User: The target is a DUF1876 domain-containing protein from Rhodococcus.

Target sequence: MNEQQWSVDLHLVEHTADGSEMSVSARARLVGLDCVTLEGAGRARLFARHSTAVTISREVAVARALADLSHRLLRSAADEEAVASRANRGGEEIGSPAQPDIG

Starting minibinder: MRRERSVRIDLSPLLDEEFESEEERRRYLANDLDAIAMAVAFGKINIGGEGLEEGVRRVVELFRRRPRRYREEFIAAIRELLR

The two are predicted to dock like this:
């Protein structure tokens, strides 16, 4: 088993327009796995009136990026489990790994 | 006006268990990420502030003290909250 370093690189881009609109885009990239393409994204947009609104935009964007990354990790783990399950089960349709189309 | 910054959250000290499979490792990491996301959303961790790594460690530690079933239910609730 590999004892890899695990970290998340957060990259934030903030835009402040003249009309006091602020937007924050965050990307959360998992580092230390062979599949370094796992990345979550999150955005927040706010018409800032106070510094509290600016802080909230950063927090929301980051939280969404981390939650998105977590969701993608769970999906990749579920895909591995689904592959193993089709070897054991009869009758279930083999799912497509290309797109998650679950409502 | 455009501003960029990068922050690194080191999760290696939070994964002190050995896992039997990559799937199990990914599930544990995902649970930790959800706990951190919730703490950030409610202002418990300031991503741009001092003590980021210590704040992350404290939140994950408190979360992991729950029985495993409780943690899974809490993660599900976090996902609904952050939709």
């Amino acid at each position: 088993m590999n004892e890899q370093q695990w970290s998340v690189d957060l990259h934030l881009v903030e835009h402040t327009a003249d009309g006091s609109e602020m937007s924050v885009s965050a990307r959360a990239r998992l580092v230390g796995l062979d599949c370094v393409t796992l990345e979550g994204a999150g955005r927040a947009r706010l018409f800032a009136r106070h510094s509290t609104a600016v802080t909230i935009s950063r927090e929301v964007a980051v939280a969404r990026a981390l939650a998105d990354l977590s969701h993608r990790l769970l999906r990749s783990a579920a895909d591995e489990e689904a592959v193993a399950s089709r070897a054991n089960r009869g009758g279930e349709e083999i799912g497509s790994p290309a797109q998650p189309d679950i409502g | 006006m455009r501003r960029e910054r990068s922050v690194r959250i080191d999760l290696s000290p939070l994964l002190d268990e050995e896992f039997e499979s990559e799937e199990e490792r990914r599930r544990y990491l995902a649970n930790d990420l959800d706990a951190i996301a919730m703490a950030v959303a409610f202002g418990k961790i300031n991503i741009g502030g001092e003590g980021l790594e210590e704040g992350v460690r404290r939140v994950v530690e408190l979360f992991r003290r729950r029985p495993r079933r409780y943690r899974e239910e809490f993660i599900a609730a976090i996902r609904e909250l952050l939709r």

Advisor: Every structure and outcome here reflects a computed prediction of the interface, not a measurement.

User: What happens in the first trial, with binder edits E23A, L29V and M38Q?

Advisor: Predicted binding is improved, and this becomes the working design. The binder's E23 lies near the target's like-charged E81; alanine touches that residue and keeps the contact with target A77, plausibly relieving repulsion. V29 retains the target's W6 and L73 but loses L30, while position 38 has no steady contact either way. No edit can be credited alone.

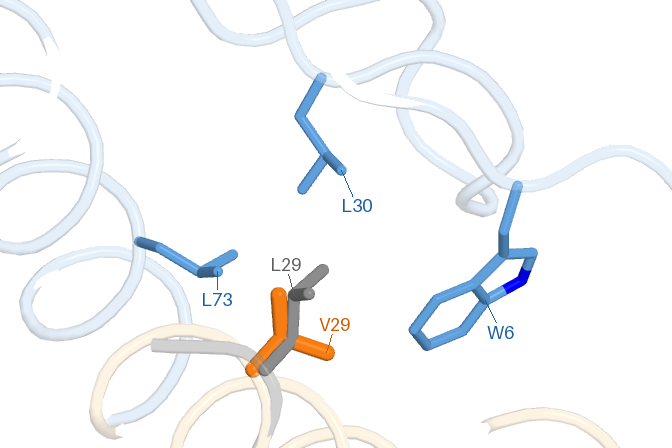
L29V beside target W6, L30 and L73, with the old side chain gray, the new one orange and target residues blue. Each close-up shows one of several predicted models, with close polar atoms joined by dashes; the text follows the consensus of the predictions, so the two can differ.

User: What about V7A, L11F and L33F?

Advisor: The variant ranks far lower than the working design. A7 keeps its backbone hydrogen bond to target L10 but loses the packing against it, and F11 loses target S7. F33 reaches more of the target, adding V8, L30 and L73, so extra contacts need not mean a better fit.

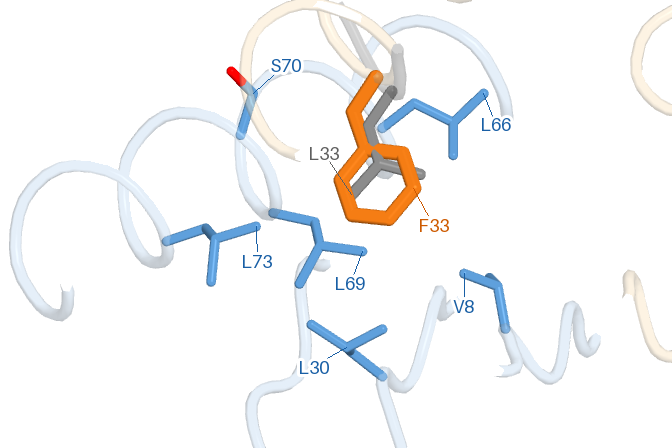
Binder L33F among target V8, L30, L69, S70 and L73.

User: How do A30Q, N46Y and I78Y fare?

Advisor: They come out far behind in the prediction. Q30 adds a hydrogen bond to target S70 but gives up alanine's contacts with L73 and L74, suggesting that a small residue fits this helix face better. Y46 loses asparagine's hydrogen bond to target E59, and Y78 loses the faint contacts isoleucine makes.

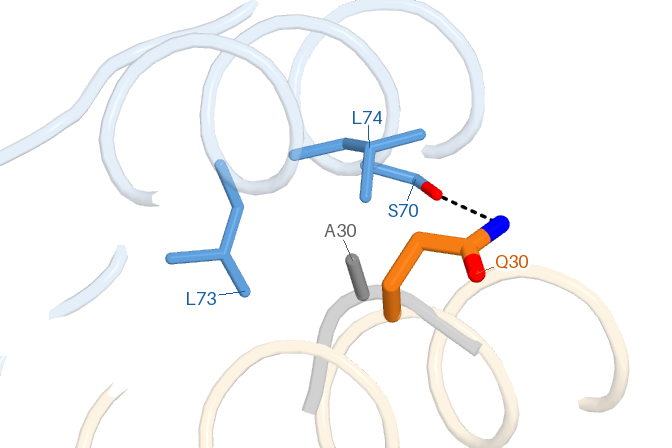
A30Q next to target S70, L73 and L74.

User: And R26D, R27Y and L82M?

Advisor: Predicted binding is greatly reduced. The binder's R26 and R27 form salt bridges with target E80 and E81. D26 instead puts a negative charge near E80 and loses the hydrogen bond to target S76, while Y27 offers E81 only a hydrogen bond. M82 keeps leucine's contacts, so the poorer charge match is the likelier cause.

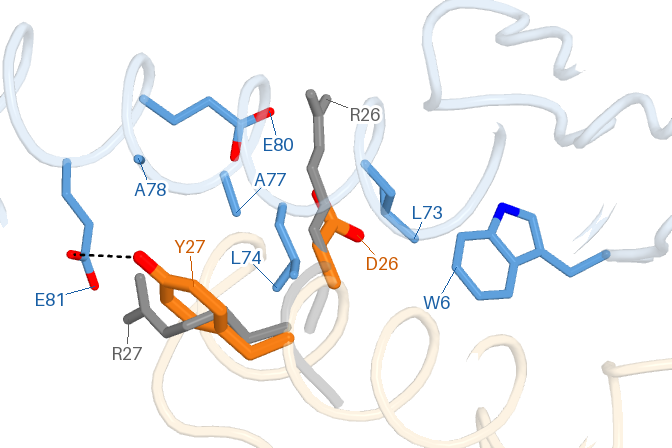
R26D and R27Y facing target L73, L74, A77, E80 and E81.

User: What do R2L, I9S and L11N do?

Advisor: This design is predicted to bind worse. S9 and N11 keep their backbone pairing but no longer rest against target L10 and V8, respectively, and L2 loses target H15. The binder's L15 and R25 also leave target W6. New hydrogen bonds appear, but apparently do not make up for the lost hydrophobic packing.

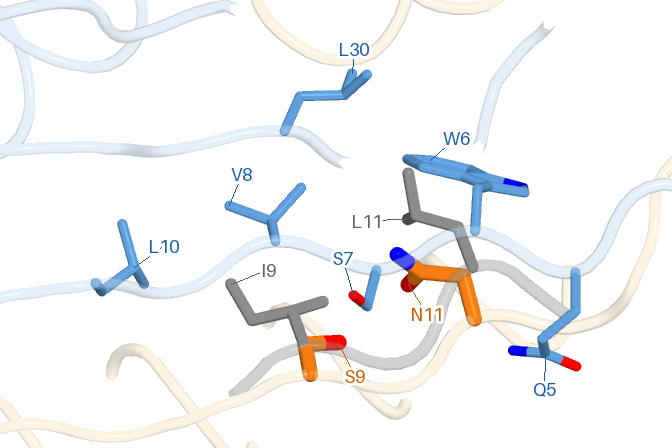
L11N and I9S along target Q5, W6, V8 and L10.

User: What is the outcome for R2V, A23M and L33G?

Advisor: It ranks far lower, and the binder cannot be placed with confidence, so its new contacts are unknown. In the working design, the binder's L33 meets target L69 and S70. Glycine removes that side chain and may destabilize the helix, though the other edits could contribute.

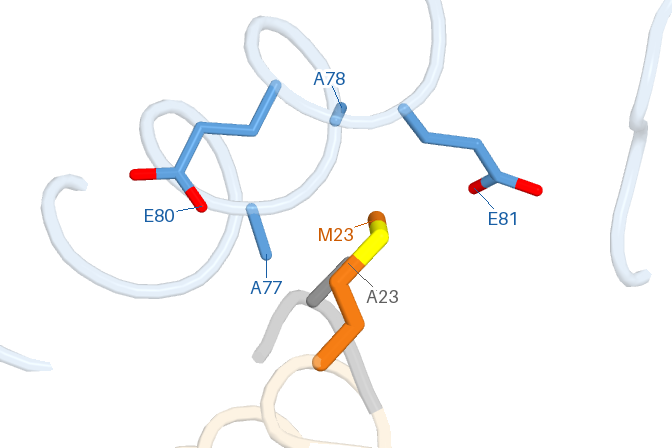
A23M with target A77, E80 and E81.

User: How about E4K, R8M and E22D?

Advisor: Predicted binding is essentially unchanged, so the working design stays. K4 loses the hydrogen bond to target H11 but still touches V13, and M8 meets target S7 as arginine does. D22 trades one like-charged target neighbor, D34, for another, E80. These positions seem tolerant.

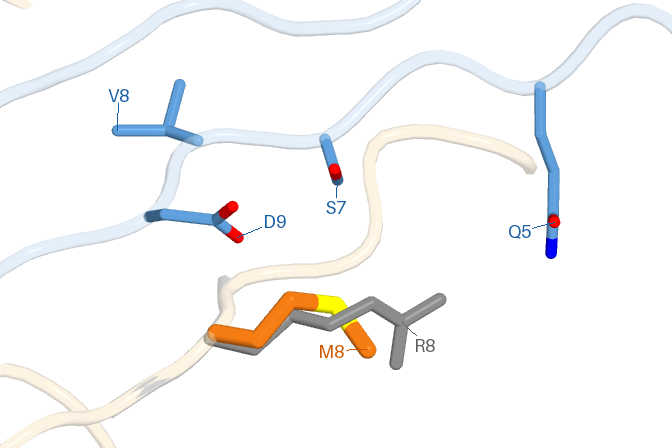
R8M near target S7 and D9.

User: What follows from R26Y, A37I and L81Y?

Advisor: The design underperforms in silico by a wide margin. Y26 still lies against the target helix but lacks the salt bridge to E80 and the hydrogen bond to S76. I37 loses target A63, and Y81 gives up leucine's hydrophobic contacts with target L10, L12 and V62. Any of these losses could matter.

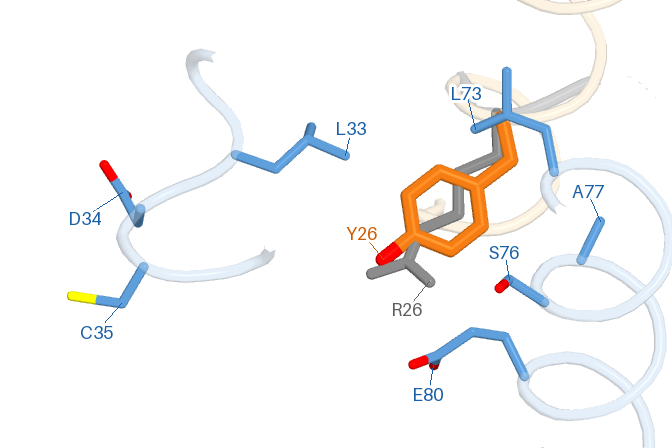
R26Y amid target L33, L73, S76, A77 and E80.

User: And the trial with R5N, R25T and R27E?

Advisor: It is predicted to bind much worse. N5 keeps its backbone pairing with target L12 and removes a like charge near R58, and T25 still touches target W6. Suspicion therefore falls on R27E, a charge reversal that breaks the salt bridge to target E81.

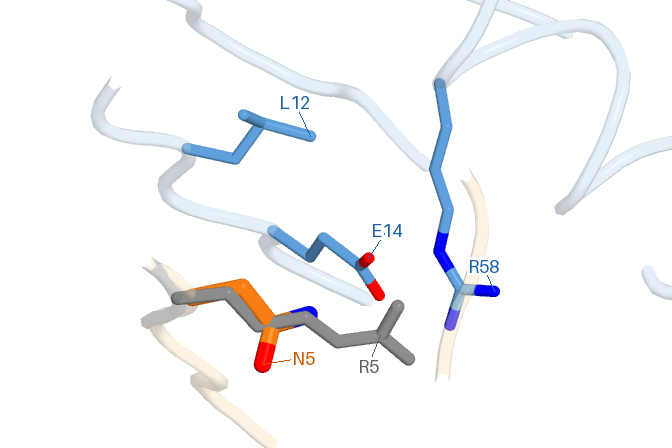
R5N beside target L12, E14 and R58.

User: Where do V40S, I47M and L81R land?

Advisor: They rank lower. S40 gains a hydrogen bond to the backbone of target E59 but loses valine's packing against E59 and V62. R81 leaves the target's L10, L12 and V62, and position 47 makes no lasting contact before or after. Polar side chains probably suit this hydrophobic patch poorly.

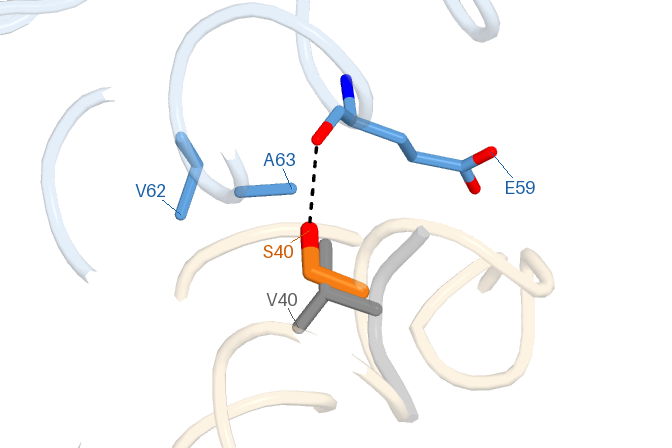
V40S with target E59, V62 and A63.

User: What happens with E4N, R8K and E22P?

Advisor: The variant ranks about level with the working design and is not adopted. N4 loses the hydrogen bond to target H11, K8 keeps the contact with target S7, and P22 only grazes target D34 and E80. Again, the original side chains look dispensable.

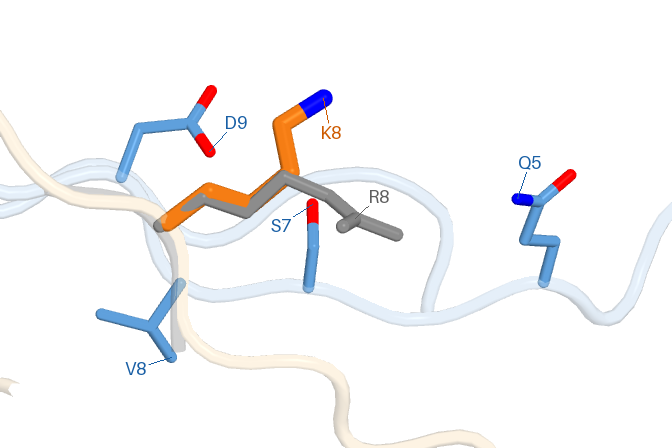
R8K near target S7 and D9.

User: How do S12T, D34Y and A37L compare?

Advisor: They fall far behind in the prediction, with no reliable binding arrangement to inspect. In the working design, S12 hydrogen-bonds to the backbone of target Q4, the binder's D34 brushes target S70, and A37 nestles among target A63, L66 and A67. Larger residues at 34 and 37 might hold the helices apart.

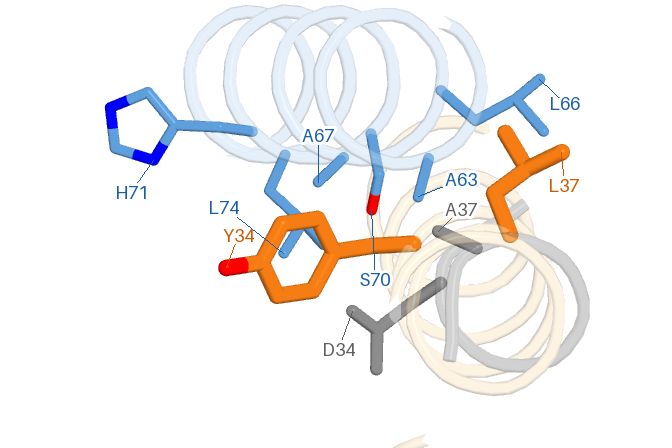
Binder A37L and D34Y, laid onto the working design's pose, by target A63, L66, A67 and S70.

User: What about A37L with R2I and A23V instead?

Advisor: Predicted binding is sharply reduced. L37 loses target L66, while farther along the interface the binder's R26 and R27 lose packing against target S76 and L74. I2 loses target V13, and V23 keeps alanine's contacts. This fits the idea that bulk at 37 shifts the helix, without isolating that edit.

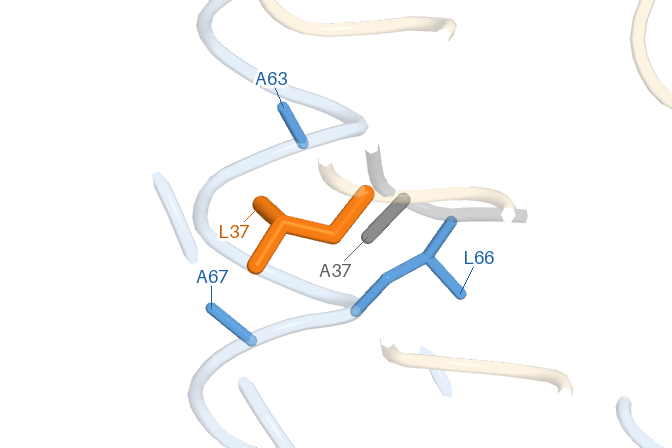
A37L facing target A63, L66 and A67.

User: What do L15I, R25M and L82W give?

Advisor: This variant underperforms in silico. The binder's L82 lies against target R58, E59 and V62, whereas tryptophan finds no stable contact, perhaps because it is too large for the site. I15 and M25 both stay on target W6, although I15 loses target Q4.

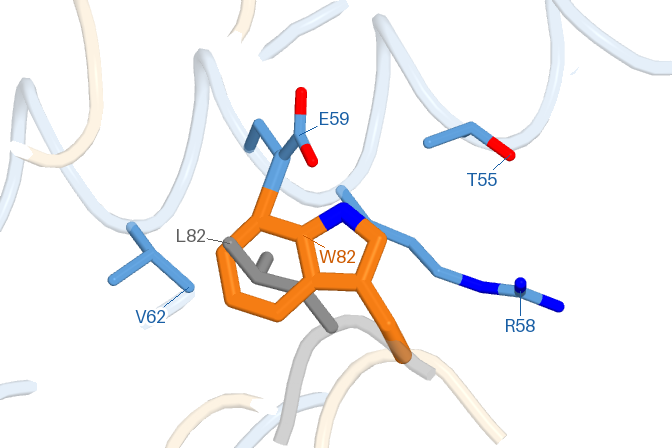
L82W with target R58, E59 and V62.

User: And K44A, I47K and E73S?

Advisor: The variant ranks far higher and becomes the working design. A44 touches target E59, where lysine has no steady contact, but positions 47 and 73 have none before or after. Elsewhere, the binder's S12 gains a backbone hydrogen bond to target W6, and its L15 and R25 reach target L33. These modest changes do not clearly explain so large a gain.

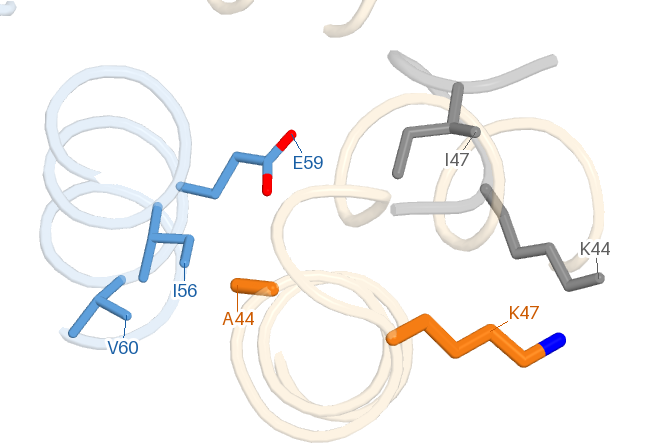
K44A and I47K near target I56, E59 and V60, with the old binder laid onto the new pose.

User: How do E4R, L11P and E50G fare?

Advisor: They are predicted to bind much worse than the new working design. Proline has no amide hydrogen, and P11 loses both the backbone hydrogen bond to target W6 and the contact with V8. The binder's M1 and S12 also lose their backbone pairing. R4 loses target H11, and G50 a faint contact with target E59. Since position 4 tolerates other edits, proline is the likeliest cause.

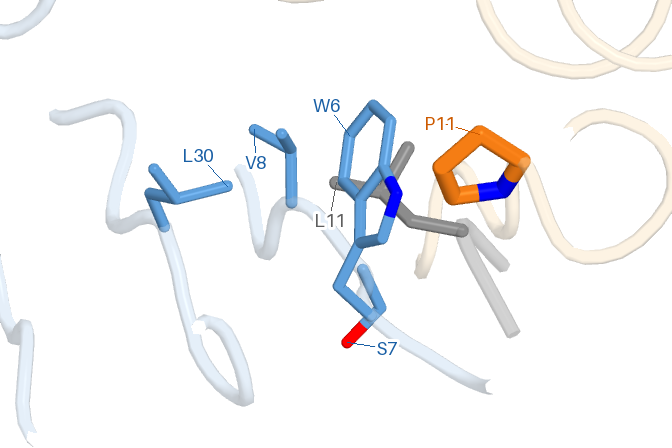
L11P beside target W6, S7, V8 and L30.

User: Which design is best overall?

Advisor: The one carrying E23A, L29V, M38Q, K44A, I47K and E73S. It far outperforms the start in silico, and its interface is predicted with confidence.

Final sequence: MRRERSVRIDLSPLLDEEFESEAERRRYVANDLDAIAQAVAFGAINKGGEGLEEGVRRVVELFRRRPRRYRESFIAAIRELLR

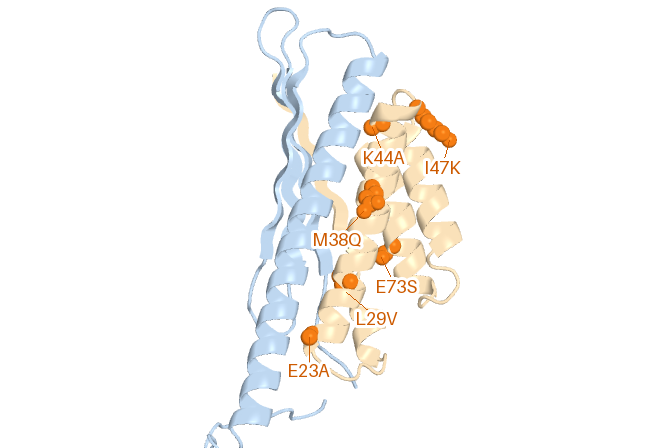
The whole final complex, with the target pale blue, the binder pale orange and side chains that differ from the start as orange spheres.

User: What does this target want from a binder?

Advisor: The predictions favor a binder that pairs its backbone along the target from W6 to T16 and lays a helix against the target's helix. Because the edits come in groups, preferences at single positions are inferences.

Along the paired stretch, the binder's V7, I9 and L11 supply aliphatic side chains for target W6, V8 and L10. On the binder's helix, the predictions favor small residues at 30 and 37, leucine at 33 and valine at 40. They also favor arginines at 26 and 27, which in the final design form salt bridges with target D34 and E81, alongside an uncharged alanine at 23. The binder's L81 and L82 cover the patch around target V62, and its A44, K47 and S73 are favored as a set.

Binder positions 4, 8 and 22 appear to leave room for variation. The predictions argue against proline at 11, polar replacements for the hydrophobic contacts, negative charge at 26 or 27, added bulk at 30 or 37, glycine at 33, and aromatic rings at 33, 81 or 82.